The target is a DUF4148 domain-containing protein from Pseudomonadota: MTVSKFALALAAGVIATTAQATMPMLYEEALARSEEERIINAPIAGIENKHWFNYRIDIAEAQKELRSDLGKADDVDDLRDAWEEYAEELQEERKHYVEEMAERGYRMGTVTVVE

The starting design is a 67-residue minibinder: QKKFSPDEKKPMKILLDMIKEGDFDFDVPEGVKLPPSDQLFVNFYLKLKKIGKEKAAPALEAVLKAQ

Modelled complex:
């Protein structure tokens, strides 16, 4: 129920709540968050080796750098650059870890193709 | 006689394998907050790096064999 049908409290409250809950993030932030979903959370082949720990450390380092860059950002271009660099770093670290393990004969799970 | 938990022995085994493979070169970034298990690995690495891989490998072998 609203305080009155002319009151902005209901509309402003609903809009503000909806905007915060459903407001689209920057495109670059959305890309980076999709890369975060692809972070490998278990060691390939169950093997915890230097490549696994390097990967874990590099992810933590990338996240620290993102927080630093976001804290120093002065405009929207700075924000986009920070998110874009973070997404790129996550992708590169994942590729490197997968490649190092593949060179040793270990692979991530099987890709299933449905036709 | 000191006994180490499984969580402590795991990074020791990993570090020993790294030394045996000739890959005992691991950069630890400054000022990075790590989960406890990753921090434990880094702490062991830093201690072993100070004494050098030539001394670290037999020390790790001795500790793990005593377990």
């Amino acid at each position: 129920m609203t305080v009155s049908k002319f009151a902005l409290a209901l509309a402003a409250g609903v809009i503000a709540t909806t905007a915060q809950a459903t407001m689209p993030m920057l495109y670059e932030e959305a890309l980076a968050r999709s890369e975060e979903e692809r972070i490998i959370n278990a060691p390939i082949a169950g093997i915890e080796n230097k490549h696994w720990f390097n990967y874990r450390i590099d992810i933590a380092e990338a996240q620290k750098e993102l927080r630093s860059d976001l804290g120093k950002a002065d405009d929207v271009d700075d924000l986009r650059d920070a998110w874009e660099e973070y997404a790129e770093e996550l992708q590169e670290e994942r590729k490197h870890y997968v490649e190092e393990m593949a060179e040793r004969g270990y692979r991530m799970g099987t890709v299933t193709v449905v036709e | 006689q000191k006994k180490f938990s499984p969580d402590e022995k795991k990074p020791m085994k990993i570090l020993l394998d790294m030394i045996k493979e000739g890959d005992f070169d691991f950069d630890v970034p400054e000022g990075v907050k790590l989960p406890p298990s990753d921090q434990l690995f880094v702490n062991f690495y830093l201690k072993l790096k100070k004494i050098g891989k030539e001394k670290a490998a037999p020390a790790l072998e001795a500790v793990l064999k005593a377990q």

The site is a mostly helical stretch of the target. F53, I57 and A60 form a nonpolar strip along one helix face, bordered by the polar or charged K50, N54, R56, E61, K64 and R67, with E48 in the preceding loop. All structures and outcomes here are computed rather than measured, each effect coming from a comparison of predicted interfaces. Every trial changes the best design so far, called the parent, and is judged against it.

## Trial 1: D23L

D23L, in a binder loop, is predicted to impair binding. The change trades a carboxylate for a nonpolar side chain, but neither the starting design nor the variant can be placed reliably on the target, so no contact explains the loss. D23 stays.

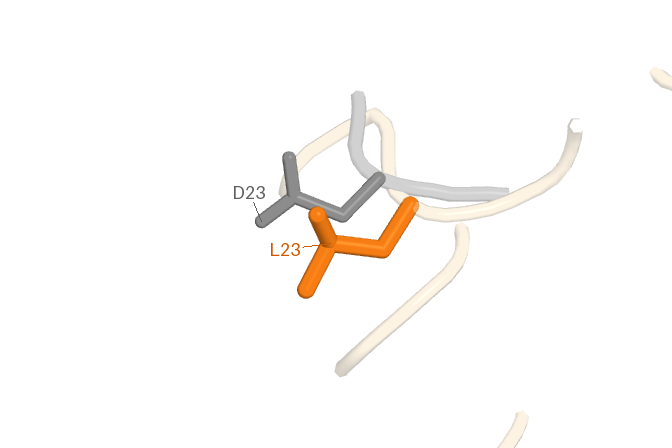
D23L, with the old binder laid onto the new pose, the old side chain gray and the new one orange; target residues, otherwise blue, are too distant to be drawn. In every panel, a dashed line is a polar contact in that particular model; some don't hold up in repeat predictions, and the text doesn't count them.

## Trial 2: I14V

I14V, in the binder's first helix, leaves predicted binding about the same. Valine keeps the branched, nonpolar character of isoleucine with one carbon fewer. The binder's placement remains uncertain with either residue, and the change is not kept.

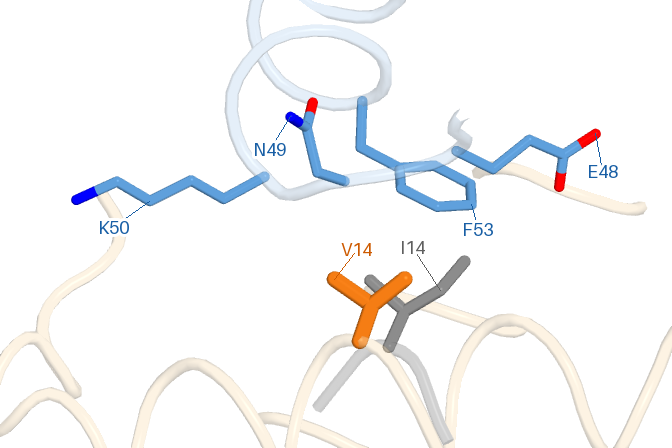
I14V beside target residues E48, N49, K50 and F53.

## Trial 3: D17R

Also in the first helix, D17R is predicted to improve binding. The binder now takes a defined position, with its R17 hydrogen bonding to the backbone of target E48. Arginine offers reach and hydrogen-bond donors that aspartate lacks, and reversing the charge may also relieve repulsion from that glutamate. This variant becomes the parent.

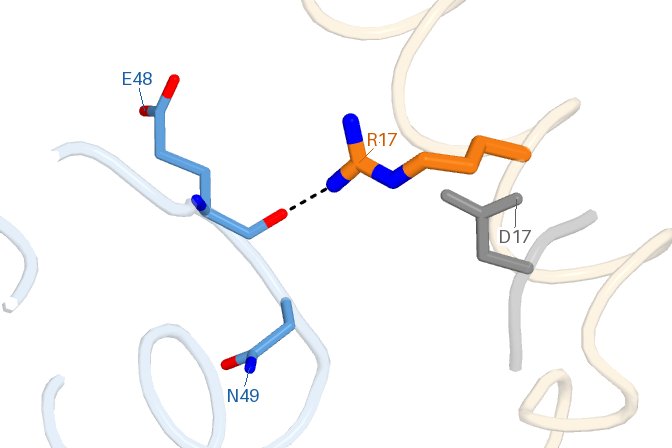
D17R with target residues E48 and N49.

## Trial 4: F41G

F41G, in the binder's second helix, is predicted to impair binding severely. In the parent, F41 rests against target F53; with glycine, the complex has no dependable arrangement. Removing the ring probably takes away a nonpolar anchor, and glycine may also loosen the helix. F41 is retained.

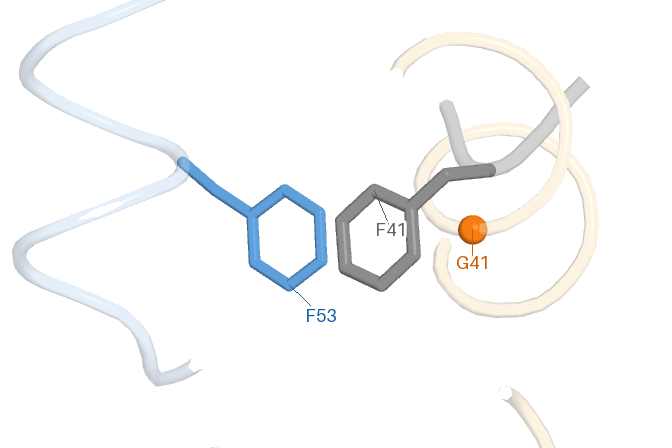
F41G next to target F53.

## Trial 5: V32L

The loop change V32L is predicted to improve binding greatly. Valine touches target A60 and E61, and leucine keeps these contacts while extending to target K64, although binder P29 leaves target I57. The longer side chain plausibly covers the small alanine and the aliphatic stems of its charged neighbours more fully. D17R/V32L is the new parent.

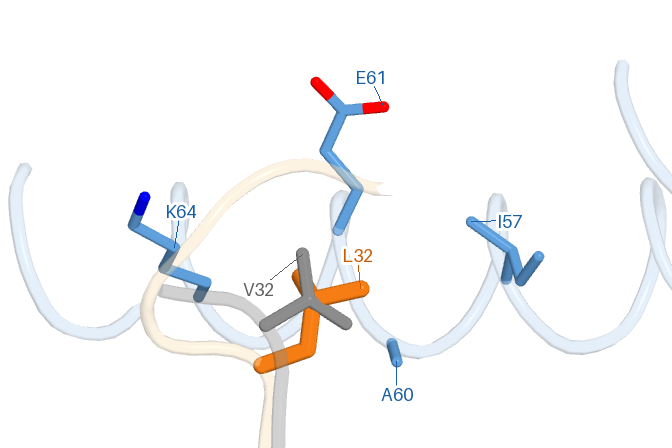
V32L among target residues I57, A60, E61 and K64.

## Trial 6: L32N

At the same position, L32N is predicted to impair binding sharply. Whereas leucine lies against target A60, E61 and K64, the asparagine variant finds no convincing fit on the target. The side chains are broadly similar in shape, which suggests that the polar amide is what this patch rejects. The parent stands.

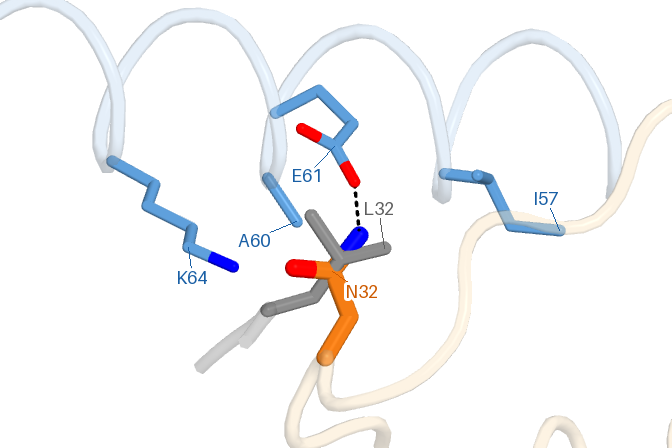
L32N with target residues I57, A60, E61 and K64.

## Trial 7: L32T

L32T is predicted to impair binding by a large margin. Threonine hydrogen bonds to target E61 in place of leucine's packing. Binder L34 shifts from target A60 to I57, which binder P29 also touches again. An exposed hydrogen bond, competing with water, seems a poor exchange for nonpolar coverage, and L32 stays.

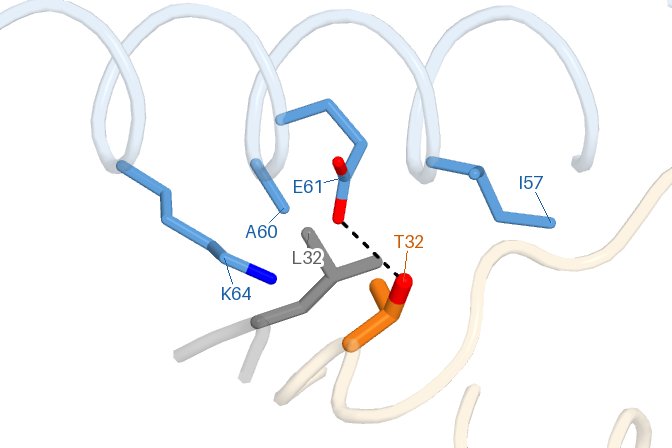
L32T near target residues I57, A60, E61 and K64.

## Trial 8: F26Y

Adding a hydroxyl in the binder loop, through F26Y, is predicted to impair binding strongly. Phenylalanine nestles among target K50, F53 and N54, but with tyrosine the binder's position becomes uncertain. The hydroxyl may crowd this spot or be buried without a partner. The change is dropped.

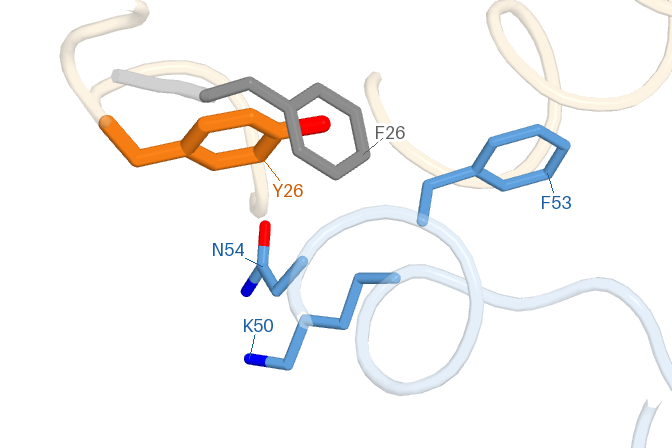
F26Y beside target residues K50, F53 and N54.

## Trial 9: L34Q

Further along the loop, L34Q is predicted to impair binding greatly. Leucine sits on target A60, whereas glutamine only grazes target I57. Binder E30 also loses its backbone hydrogen bond to target K64, and binder D38 its packing against target R56. Leucine, which is kept, may therefore seat the surrounding segment on the nonpolar strip.

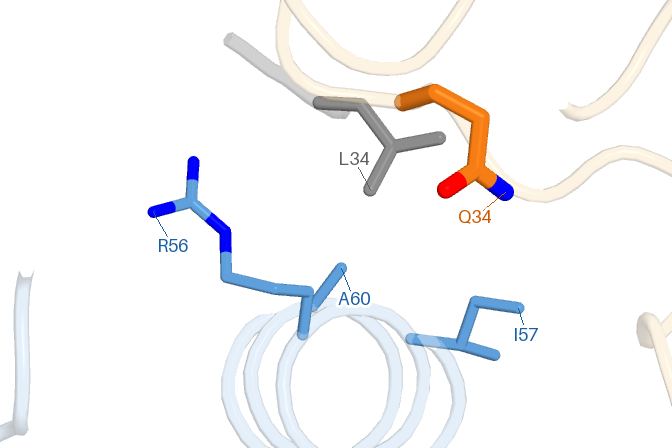
L34Q with target residues R56, I57 and A60.

## Trial 10: F41M

In the second helix, F41M is predicted to impair binding substantially. Methionine still meets target F53, but binder I14 loses its contact with that ring and binder L34 leaves target A60. A flexible chain apparently cannot organize the neighbouring contacts as the flat, rigid phenyl ring does. The parent is unchanged.

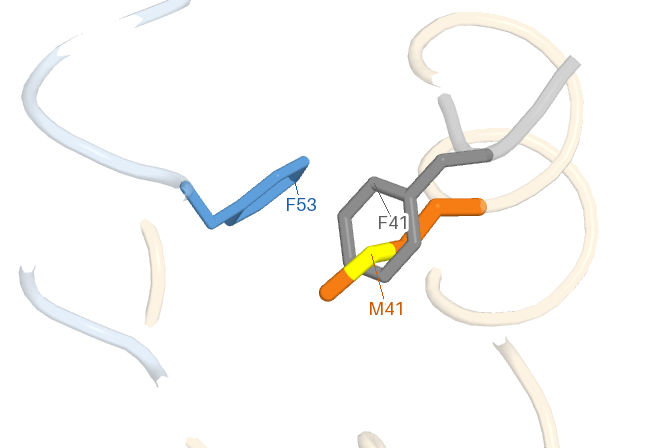
F41M beside target F53.

## Trial 11: F41L

F41L is predicted to impair binding heavily as well. Leucine keeps the contact with target F53, and binder P29 gains one with target I57, but binder F26 and L34 part from target N54 and A60, respectively. Together with the glycine and methionine results, this suggests that the position needs aromatic size or shape beyond simple hydrophobicity. F41 remains.

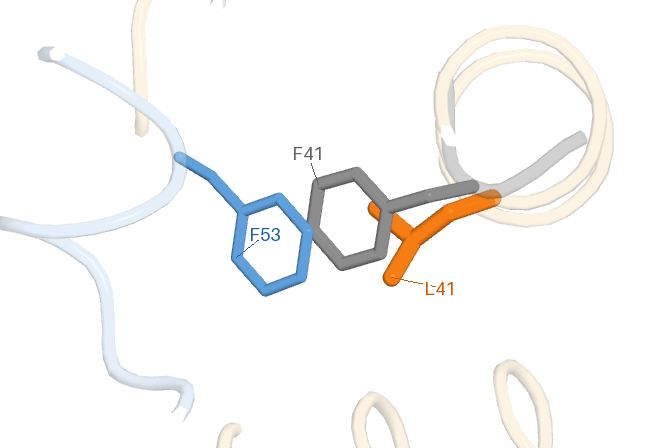
F41L with target F53.

## Trial 12: D38S

D38S, in the second helix, is predicted to impair binding severely. Aspartate lies against target R56 and forms a salt bridge with it, while the serine variant has no well-defined docking. The short, neutral side chain cannot supply the charge pairing that probably helps to orient this helix, and it is not adopted.

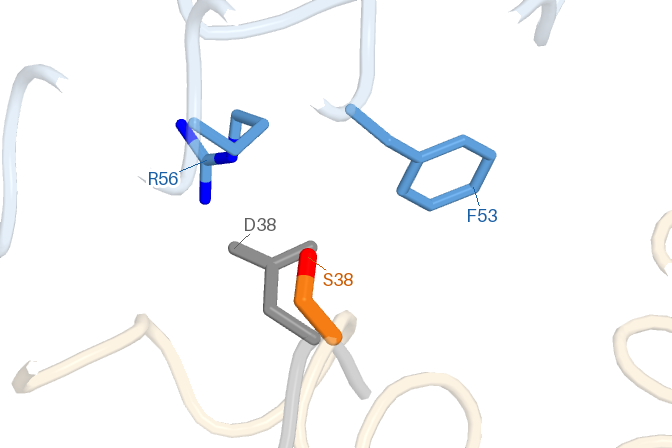
D38S, with the variant laid onto the earlier design's pose, near target F53 and R56.

## Trial 13: F26M

In the loop, F26M is predicted to improve binding. Methionine keeps the packing with target K50 and N54 and gives up target F53, while binder D25 gains a salt bridge to target K50. A slimmer, flexible side chain may let the loop settle against the lysine, consistent with the poor result for bulkier tyrosine. The parent becomes D17R/F26M/V32L.

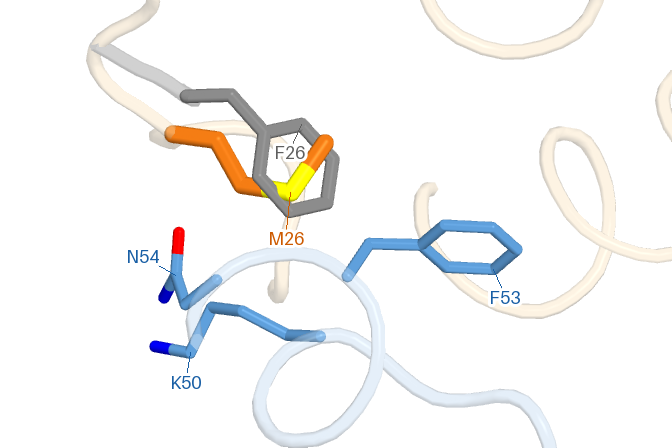
F26M among target residues K50, F53 and N54.

## Trial 14: I14A

I14A, in the first helix, is predicted to impair binding. Isoleucine spans target E48 and F53, but alanine reaches only the latter, so lost packing is the likely cost. The milder trimming to valine was neutral, though in a design with no settled position. I14 is kept.

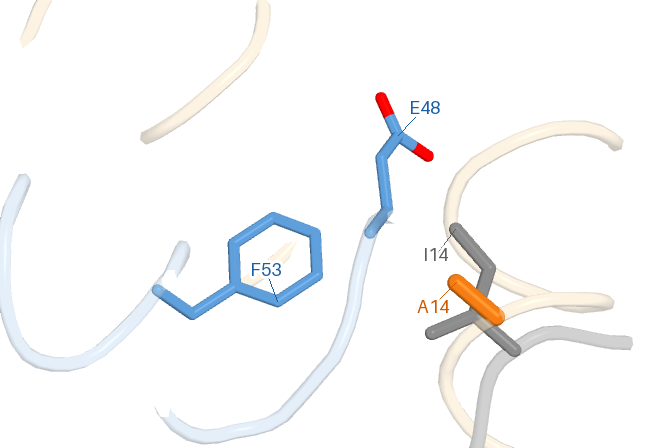
I14A with target residues E48 and F53.

## Trial 15: I14R

I14R is predicted to impair binding greatly. Arginine stays against target E48 and forms a salt bridge with it, but abandons target F53. Binder M18 gains contact with target N49, yet binder K10 and R17 lose their bonds to target E48, and binder D23 its salt bridge to target K50. The new charge appears to displace existing partners at the expense of nonpolar packing, and the change is discarded.

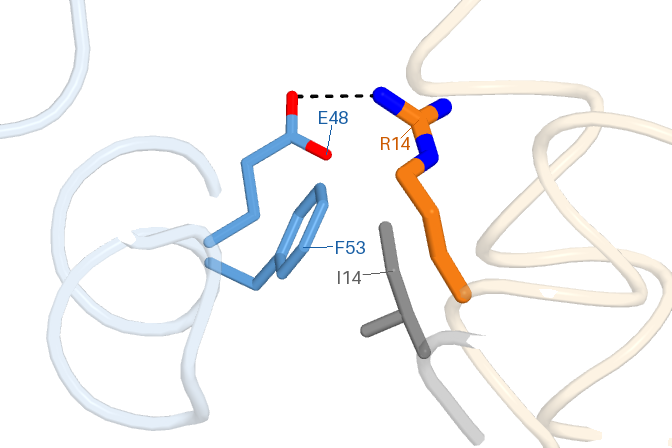
I14R beside target residues E48 and F53.

## Trial 16: P29N

The loop change P29N is predicted to impair binding. In this parent proline rests on target E61, whereas asparagine makes no lasting contact. Binder V28 and L32 pick up target I57, but binder M26 leaves target K50 and the backbone hydrogen bond from binder E30 to target K64 disappears. Proline, which is retained, probably holds the loop in register by restricting its backbone.

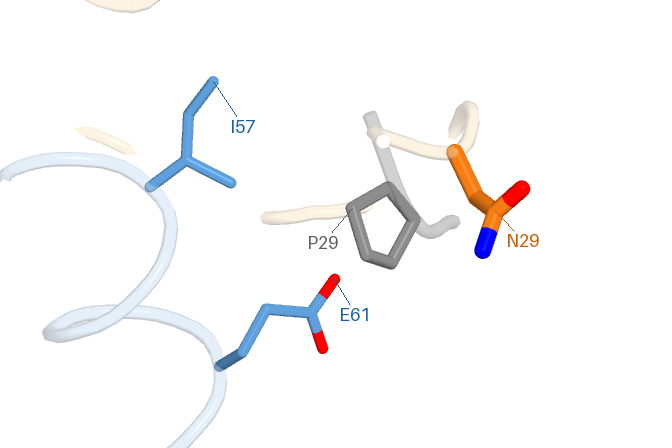
P29N near target residues I57 and E61.

## Trial 17: D38W

D38W, in the second helix, is predicted to impair binding drastically. The parent's packing and salt bridge with target R56 give way to a complex with no reliable arrangement. Since both small serine and large tryptophan fare badly, the missing negative charge is the likeliest shared cause, although bulk may add to it here. D38 stays.

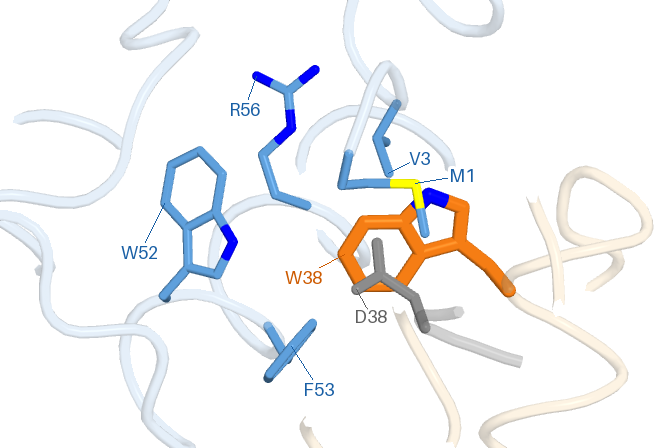
D38W with target residues M1, V3, W52, F53 and R56.

## The resulting design

The best design overall is D17R/F26M/V32L, which has a confidently modelled interface and is predicted to bind far better than the start: QKKFSPDEKKPMKILLRMIKEGDFDMDVPEGLKLPPSDQLFVNFYLKLKKIGKEKAAPALEAVLKAQ

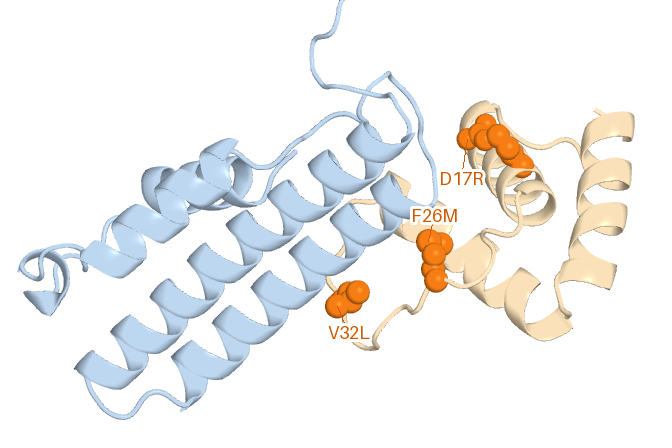
The whole final complex, with the target pale blue, the binder pale orange and the side chains that differ from the start as orange spheres.

The predictions favor a binder that covers the target's nonpolar strip with closely fitted side chains. Target F53 is best met by phenylalanine at binder position 41 and a branched nonpolar residue such as isoleucine at 14. Leucines at binder positions 32 and 34 cover the area around target A60, and binder V42, which was not varied, meets target I57. In the binder loop, flexible methionine is preferred at 26, against target K50 and N54, and proline at 29, against target E61.

Around this strip, the predictions favor complementary polar groups: aspartate at binder position 38 for target R56, and arginine at 17 for the backbone of target E48. The modelled interface also pairs binder K10 with target E48, binder D23 and D25 with target K50, and the backbone of binder E30 with target K64, though the value of these contacts was not isolated.

On the binder, the predictions argue against polar residues at 32 or 34, non-aromatic replacements at 41, tyrosine at 26, asparagine at 29, alanine or arginine at 14, and removal of the acid at 23 or 38. They also disfavor gaining a hydrogen bond at 32 or a salt bridge at 14 at the price of the nonpolar packing those positions provide.